Researcher: The target is a cupredoxin domain-containing protein from Hyphomicrobiales: MAVAFCGGALVAASPALAEDGPTLTLTVKDHKFDQAQPKAVANKPFTIIVKNLDQTPMEFESKSLRVEKIIKGGAEASFKIRALAPGKYKFEDEFHDKTAKGELVVE

The starting nanobody is: QVQLVESGGGLVQPGGRLRLSCAASGFTFSTYLMQWYRQSPGTERELVAAISGRGNLTVYGDSVKGRFTISRDNAKTTVYLEMNSLKPEDTATYYCSAYGKVGSYWGRGTQVTVSS

Modelled complex:
């Protein structure tokens, strides 16, 4: 979202309510994410889709991404993520955190 | 020794209400996802509802969303399923289940029959 500078000495940022951006899909099977270090573009909002291909439930959780949700077996969930500063953002399945974890690399 | 004991099933008319309870013992209740599943003859077991250990996250099956409410009381180590607006299609054996990092556990089930 670009901030426009309108006349005068004051800048008013228009709110951008639409969330556009690429979609990152993460798949869980055998209690393991298909991507250990997925990538996203800094300062651009995007969507994460988490697909749980296992029959057991999972809890997708990331404090740094501010997401937390139960995903039943065979289901998926969609998360709209705000623009992020460059950095690394950990995520996991709470119930299988020894194997089902990863780190989003934002550059 | 882990035990999950369901109660509160029975026969009700369409549109009726029931409240199921599942008393748990033998494990650290507050760290487990608690779930209700149901199964009718000739079908596979399906998830009805689940609630996180702290009680802050819930998920429901599509066919019961808006009619059923899962809750838990960690002090009493009990999970509940409040069932409203019951339909004949809700007739099933209802099972309590616990899912955690080191294993899962199942109760023996309680019968719910919705019929006029």
């Amino acid at each position: 979202m670009a901030v426009a500078f309108c006349g005068g000495a004051l800048v008013a940022a228009s709110p951008a309510l639409a969330e556009d951006g690429p979609t990152l899909t993460l798949t869980v099977k055998d209690h393991k994410f298909d991507q250990a270090q997925p990538k996203a573009v800094a300062n651009k909002p995007f969507t994460i889709i988490v697909k749980n291909l296992d029959q057991t439930p999972m809890e997708f959780e990331s404090k740094s991404l501010r997401v937390e949700k139960i995903i039943k077996g065979g289901a998926e969930a969609s998360f709209k993520i705000r623009a992020l500063a460059p950095g690394k953002y950990k995520f996991e399945d709470e119930f299988h955190d020894k194997t089902a974890k990863g780190e989003l690399v934002v550059e | 020794q882990v035990q999950l004991v369901e109660s509160g099933g029975g026969l009700v008319q369409p549109g009726g209400r029931l409240r199921l309870s599942c008393a748990a013992s033998g494990f650290t209740f507050s760290t487990y996802l608690m779930q209700w599943y149901r199964q009718s003859p000739g079908t596979e077991r399906e998830l009805v509802a689940a609630i996180s250990g702290r009680g802050n996250l819930t998920v429901y099956g599509d066919s019961v969303k808006g009619r059923f409410t899962i809750s838990r009381d960690n002090a009493k180590t009990t999970v509940y399923l409040e069932m409203n607006s019951l339909k004949p299609e809700d007739t099933a054996t209802y099972y309590c289940s616990a899912y955690g990092k080191v294993g899962s556990y199942w109760g023996r089930g309680t019968q719910v029959t919705v019929s006029s």

Modeller: All structures and changes in binding here are computed, not measured.

Researcher: Numbering sequentially along each chain, would Val59Leu, in the binder's CDR2, be worth keeping?

Modeller: Yes, predicted binding improves, so it carries forward. Valine rests against target Ile70, while the longer leucine lightly brushes both Ile70 and Lys72. Such faint contacts don't explain the gain.

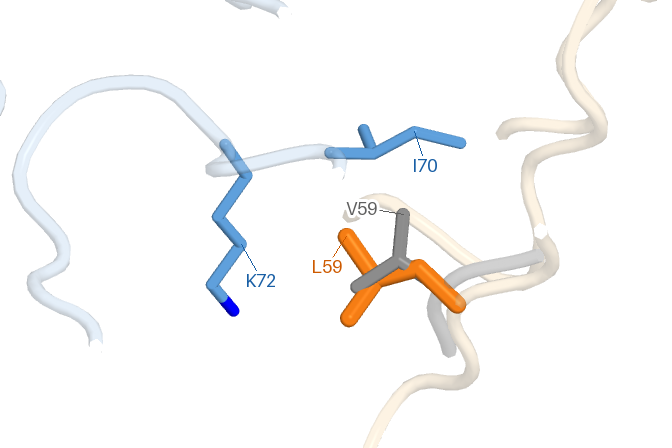
Val59Leu beside target Ile70 and Lys72, with the old side chain gray, the new one orange and target residues blue. Here and below, any dashes link polar atoms that lie close in one sampled model; only those that persist from model to model count as bonds in the text.

Researcher: Would adding Tyr99Val, in CDR3, make binding worse or better?

Modeller: Far worse, in the prediction. Tyrosine lies against target Thr56, Pro57, Phe95 and His96 and hydrogen-bonds to His96; valine only grazes Phe95. Binder Leu33, Leu47 and Lys101 also lose packing, which a new salt bridge from Lys101 to target Glu94 apparently cannot offset.

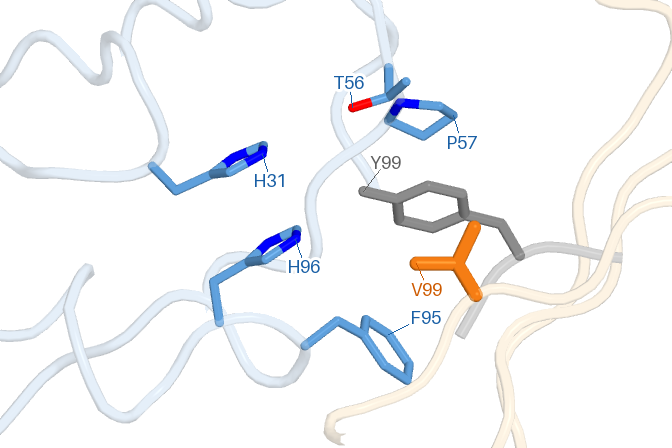
Tyr99Val with target Thr56, Pro57, Phe95 and His96.

Researcher: Will Leu33Ile in CDR1, with Lys101Tyr in CDR3, let the binder engage more strongly?

Modeller: No, it is expected to engage far less strongly. Leucine covers target Pro57, Ile70 and Phe95, while lysine meets Phe95 and pairs with Asp97, a salt bridge tyrosine cannot form. The variant has no reliable placement, and neither replacement can be singled out.

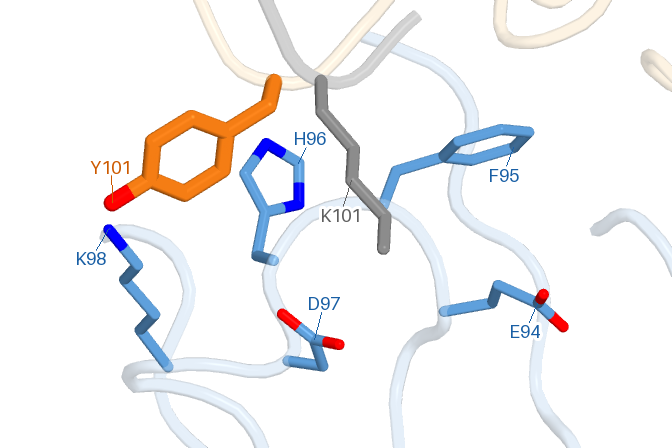
Lys101Tyr with target Glu94, Phe95 and Asp97.

Researcher: With Ala50Val and Leu57Trp in CDR2, would you call the binder stronger or weaker?

Modeller: Much weaker, as modelled. Alanine just reaches target Ile70, and leucine fits against Glu59, Glu68, Lys69 and Ile70 on the target's strands. The added bulk may crowd that surface, but the new arrangement is uncertain.

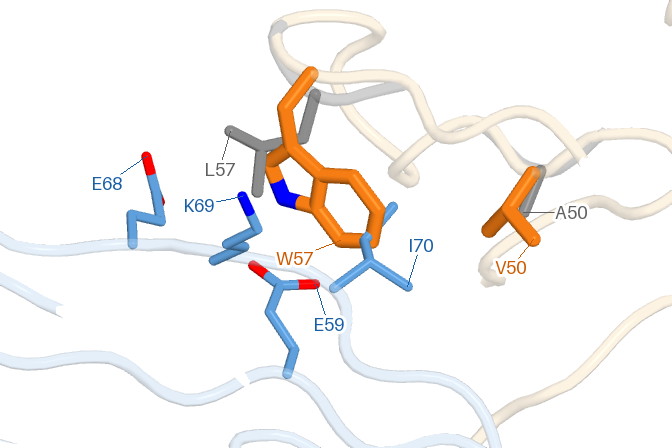
Ala50Val and Leu57Trp, overlaid on the earlier pose, with target Glu59, Glu68, Lys69 and Ile70.

Researcher: Does it bind better with Leu57Met and Tyr99Arg?

Modeller: No, the prediction is far worse, with no dependable pose. Flexible methionine replaces the leucine on the target's strands, and a charged chain replaces the ring against target Pro57 and Phe95. Either could loosen the fit.

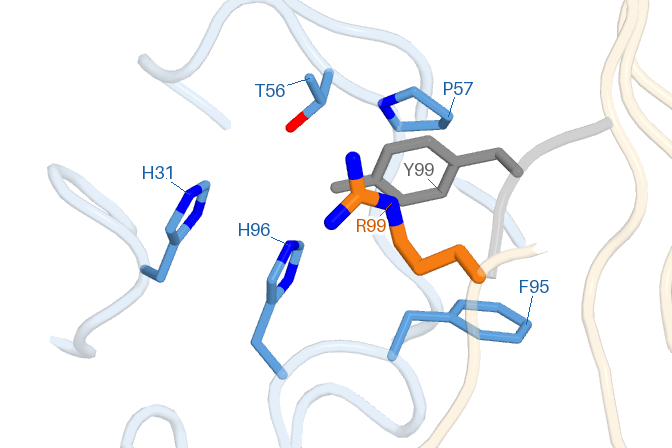
Tyr99Arg with target Thr56, Pro57, Phe95 and His96.

Researcher: Would Tyr99Gly be worth adopting?

Modeller: No, computed binding declines sharply. Glycine retains only a trace of contact with target Phe95, and binder Lys101 loses its packing there. Binder Gln35 gains packing on target Pro57, and binder Arg54 a salt bridge to target Glu61. As with valine, gains elsewhere seem no substitute for tyrosine's broad ring and hydrogen bond.

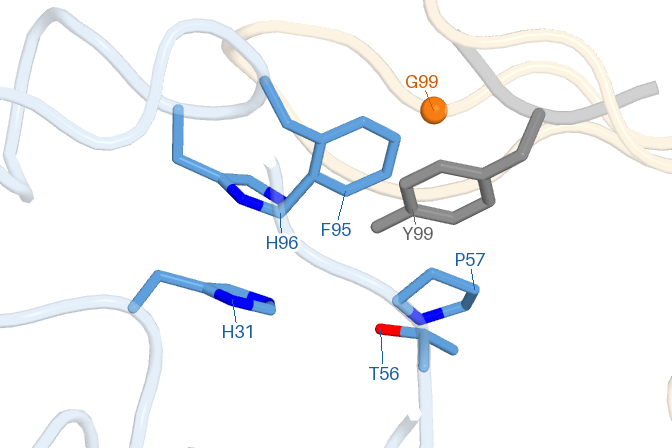
Tyr99Gly with target Thr56, Pro57, Phe95 and His96.

Researcher: Hypothetically, would Leu57Ala make binding worse or better?

Modeller: Worse, by prediction. Alanine only skims target Glu68 and Ile70 and no longer reaches Glu59 or Lys69. Leucine probably helps by burying Ile70 and the hydrocarbon stems of those charged residues.

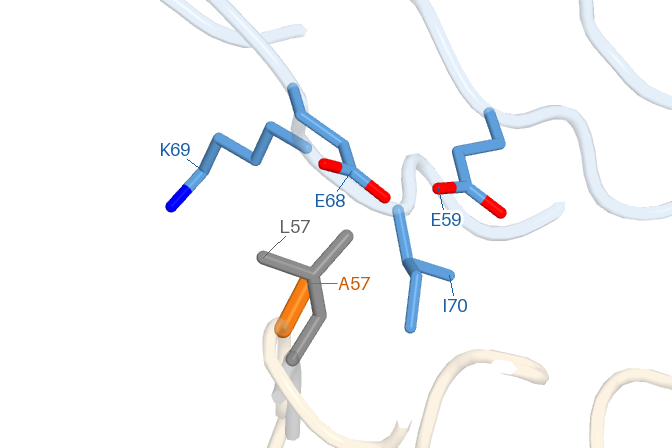
Leu57Ala with target Glu59, Glu68, Lys69 and Ile70.

Researcher: Will Ser52Asn and Leu57Ile, both in CDR2, strengthen the hold?

Modeller: No, the modelled hold is weaker. Serine scarcely meets target Glu59 and Ile70, whereas asparagine hydrogen-bonds to Glu59. Isoleucine keeps leucine's contacts except for Glu59. The new bond may not repay the lost packing, though this round doesn't separate the replacements.

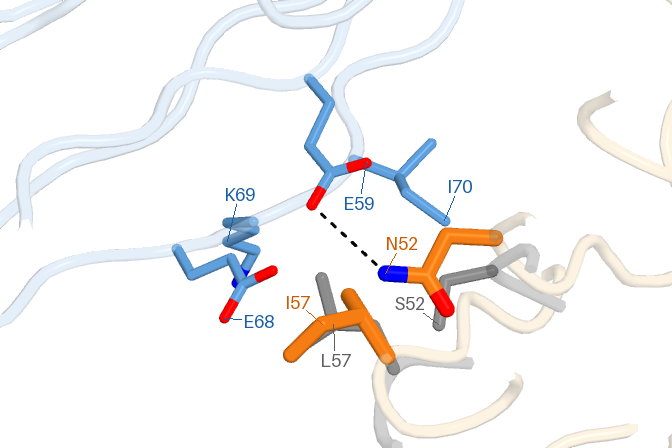
Ser52Asn and Leu57Ile with target Glu59, Glu68, Lys69 and Ile70.

Researcher: Would Ser52Tyr with Leu57Ile give a stronger or weaker binder?

Modeller: Much weaker than the best design so far, the prediction says, and without a trustworthy pose. The previous round also has isoleucine, so the steeper fall suggests that tyrosine is too large beside target Glu59 and Ile70.

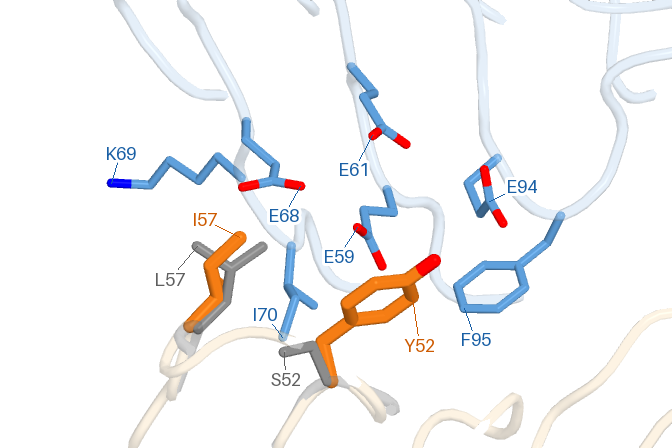
Ser52Tyr and Leu57Ile, overlaid on the earlier pose, with target Glu59, Glu68, Ile70 and Phe95.

Researcher: Does it bind better with Gln35Leu in CDR1 and Thr58Leu in CDR2?

Modeller: Yes, it is predicted to, and both join Leu59 in the best design so far. Before and after, binder position 35 only brushes target Pro57, and position 58 target Ile70. Binder Tyr99 even loses its packing on target His96, though the hydrogen bond remains. The contacts don't explain the improvement or show which replacement matters.

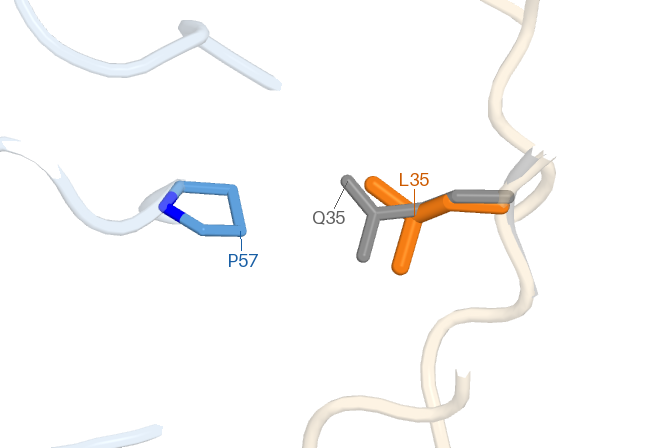
Gln35Leu with target Pro57.

Researcher: On that design, would Leu33Arg be worth keeping?

Modeller: No, expected binding drops steeply, and the binder cannot be placed reliably. Leucine sits on target Pro57, Ile70 and Phe95, a nonpolar patch where burying arginine's charge is probably costly.

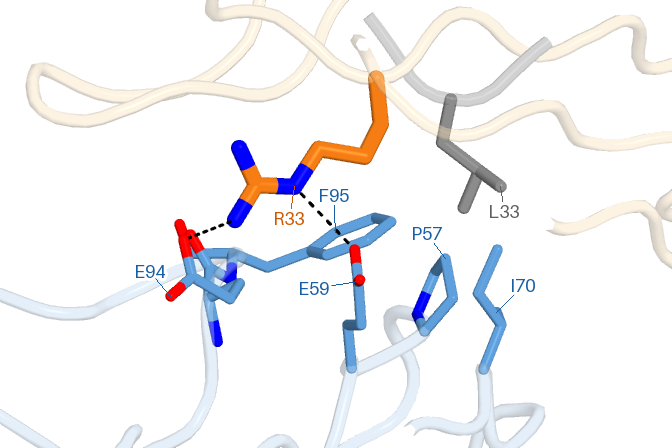
Leu33Arg with target Pro57, Ile70 and Phe95.

Researcher: Would Leu33Ile, with Asn56Asp in CDR2, make binding worse or better?

Modeller: Far worse, as computed. Isoleucine keeps target Ile70 and Phe95 but loses Pro57. Asparagine hydrogen-bonds to target Glu68, whereas aspartate sets one negative charge beside another. Lost packing and repulsion may both contribute.

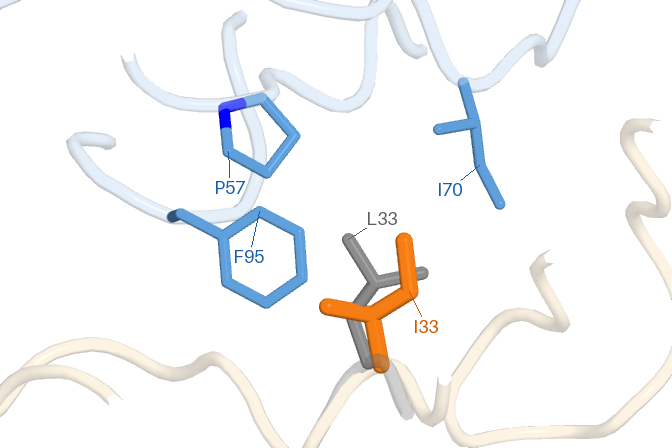
Leu33Ile with target Pro57, Ile70 and Phe95.

Researcher: Will Leu35Arg and Leu57Phe let it engage more strongly?

Modeller: No, far less strongly in the prediction. Arginine brings charge to a position near target Pro57, and phenylalanine puts a rigid ring where leucine fits the target's strands. With no credible pose, the cause stays open.

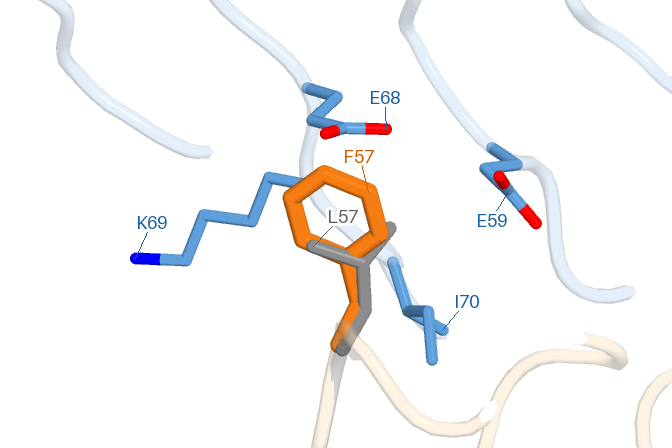
Leu57Phe, overlaid on the earlier pose, with target Glu59, Glu68, Lys69 and Ile70.

Researcher: If Lys101Arg were made, would the binder be stronger or weaker?

Modeller: Neither; predicted binding is comparable, so lysine stays. Arginine preserves the packing on target Phe95 and the salt bridge to Asp97, adding a salt bridge to Glu94 and a hydrogen bond to its backbone. Competition from water may leave those extras worth little.

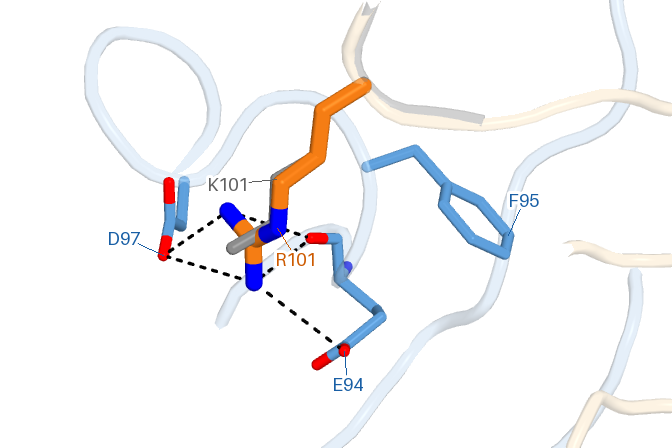
Lys101Arg with target Glu94, Phe95 and Asp97.

Researcher: Does it bind better with Ile51Leu in CDR2 and Gly100Leu in CDR3?

Modeller: No, modelled binding is far worse, and the pose is unresolved. The isoleucine lightly touches target Ile70, and the glycine target Phe95. Either replacement might distort its loop, since glycine allows unusual backbone shapes and isoleucine branches differently from leucine.

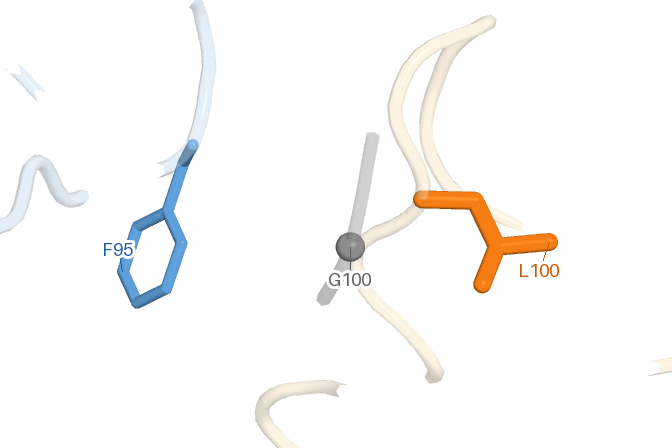
Gly100Leu with target Phe95.

Researcher: Would Gly100Ala with Lys101Leu be worth adopting?

Modeller: No, predicted binding falls a long way, leaving no convincing placement. Leucine cannot reproduce lysine's salt bridge to target Asp97, and alanine may strain the loop beside target Phe95. Their effects can't be told apart.

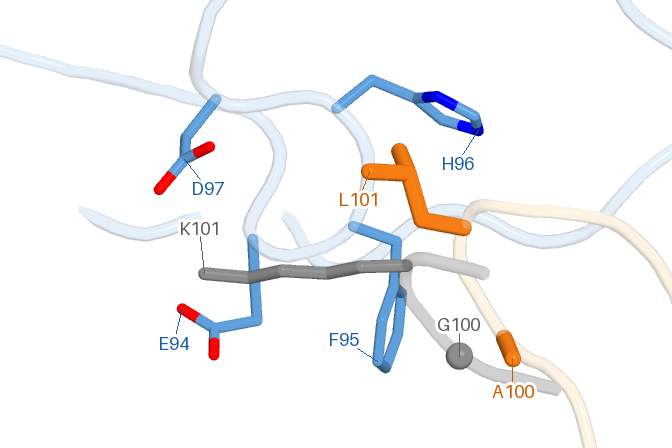
Gly100Ala and Lys101Leu, overlaid on the earlier pose, with target Glu94, Phe95, His96 and Asp97.

Researcher: Which design is best overall?

Modeller: The one carrying Gln35Leu, Thr58Leu and Val59Leu. It is predicted to bind far better than the start, with a confidently modelled interface in which binder Leu59 now rests against target Ile70: QVQLVESGGGLVQPGGRLRLSCAASGFTFSTYLMLWYRQSPGTERELVAAISGRGNLLLYGDSVKGRFTISRDNAKTTVYLEMNSLKPEDTATYYCSAYGKVGSYWGRGTQVTVSS

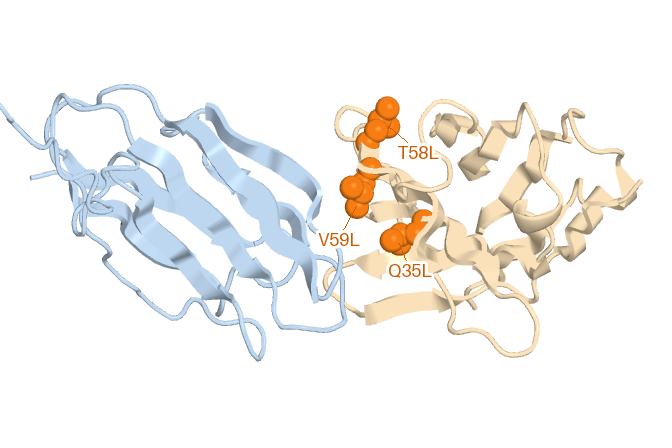
The final complex, with the target pale blue, the binder pale orange and side chains changed from the start as orange spheres.

Researcher: What does this target want from a binder?

Modeller: The predictions favor well-fitted nonpolar cover over target Pro57, Ile70 and Phe95. On the binder, that means leucine at 33 across the patch, leucines at 57 and 59 on the strands, and tyrosine at 99 spanning the loops and hydrogen-bonding to target His96. Binder framework Leu47 adds contact with target Lys72, and leucines at binder positions 35 and 58 are favored as a pair.

Around that patch, they favor partners for the target's acids: binder Arg54 and Asn56 for target Glu68, and lysine or arginine at binder 101 for target Asp97.

They disfavor shrinking binder residues 57 or 99 and putting arginine at 33. Less certainly, because the replacements come in pairs, they also disfavor aromatic rings at 52 or 57, an acid at 56, any side chain at 100 and loss of the positive charge at 101.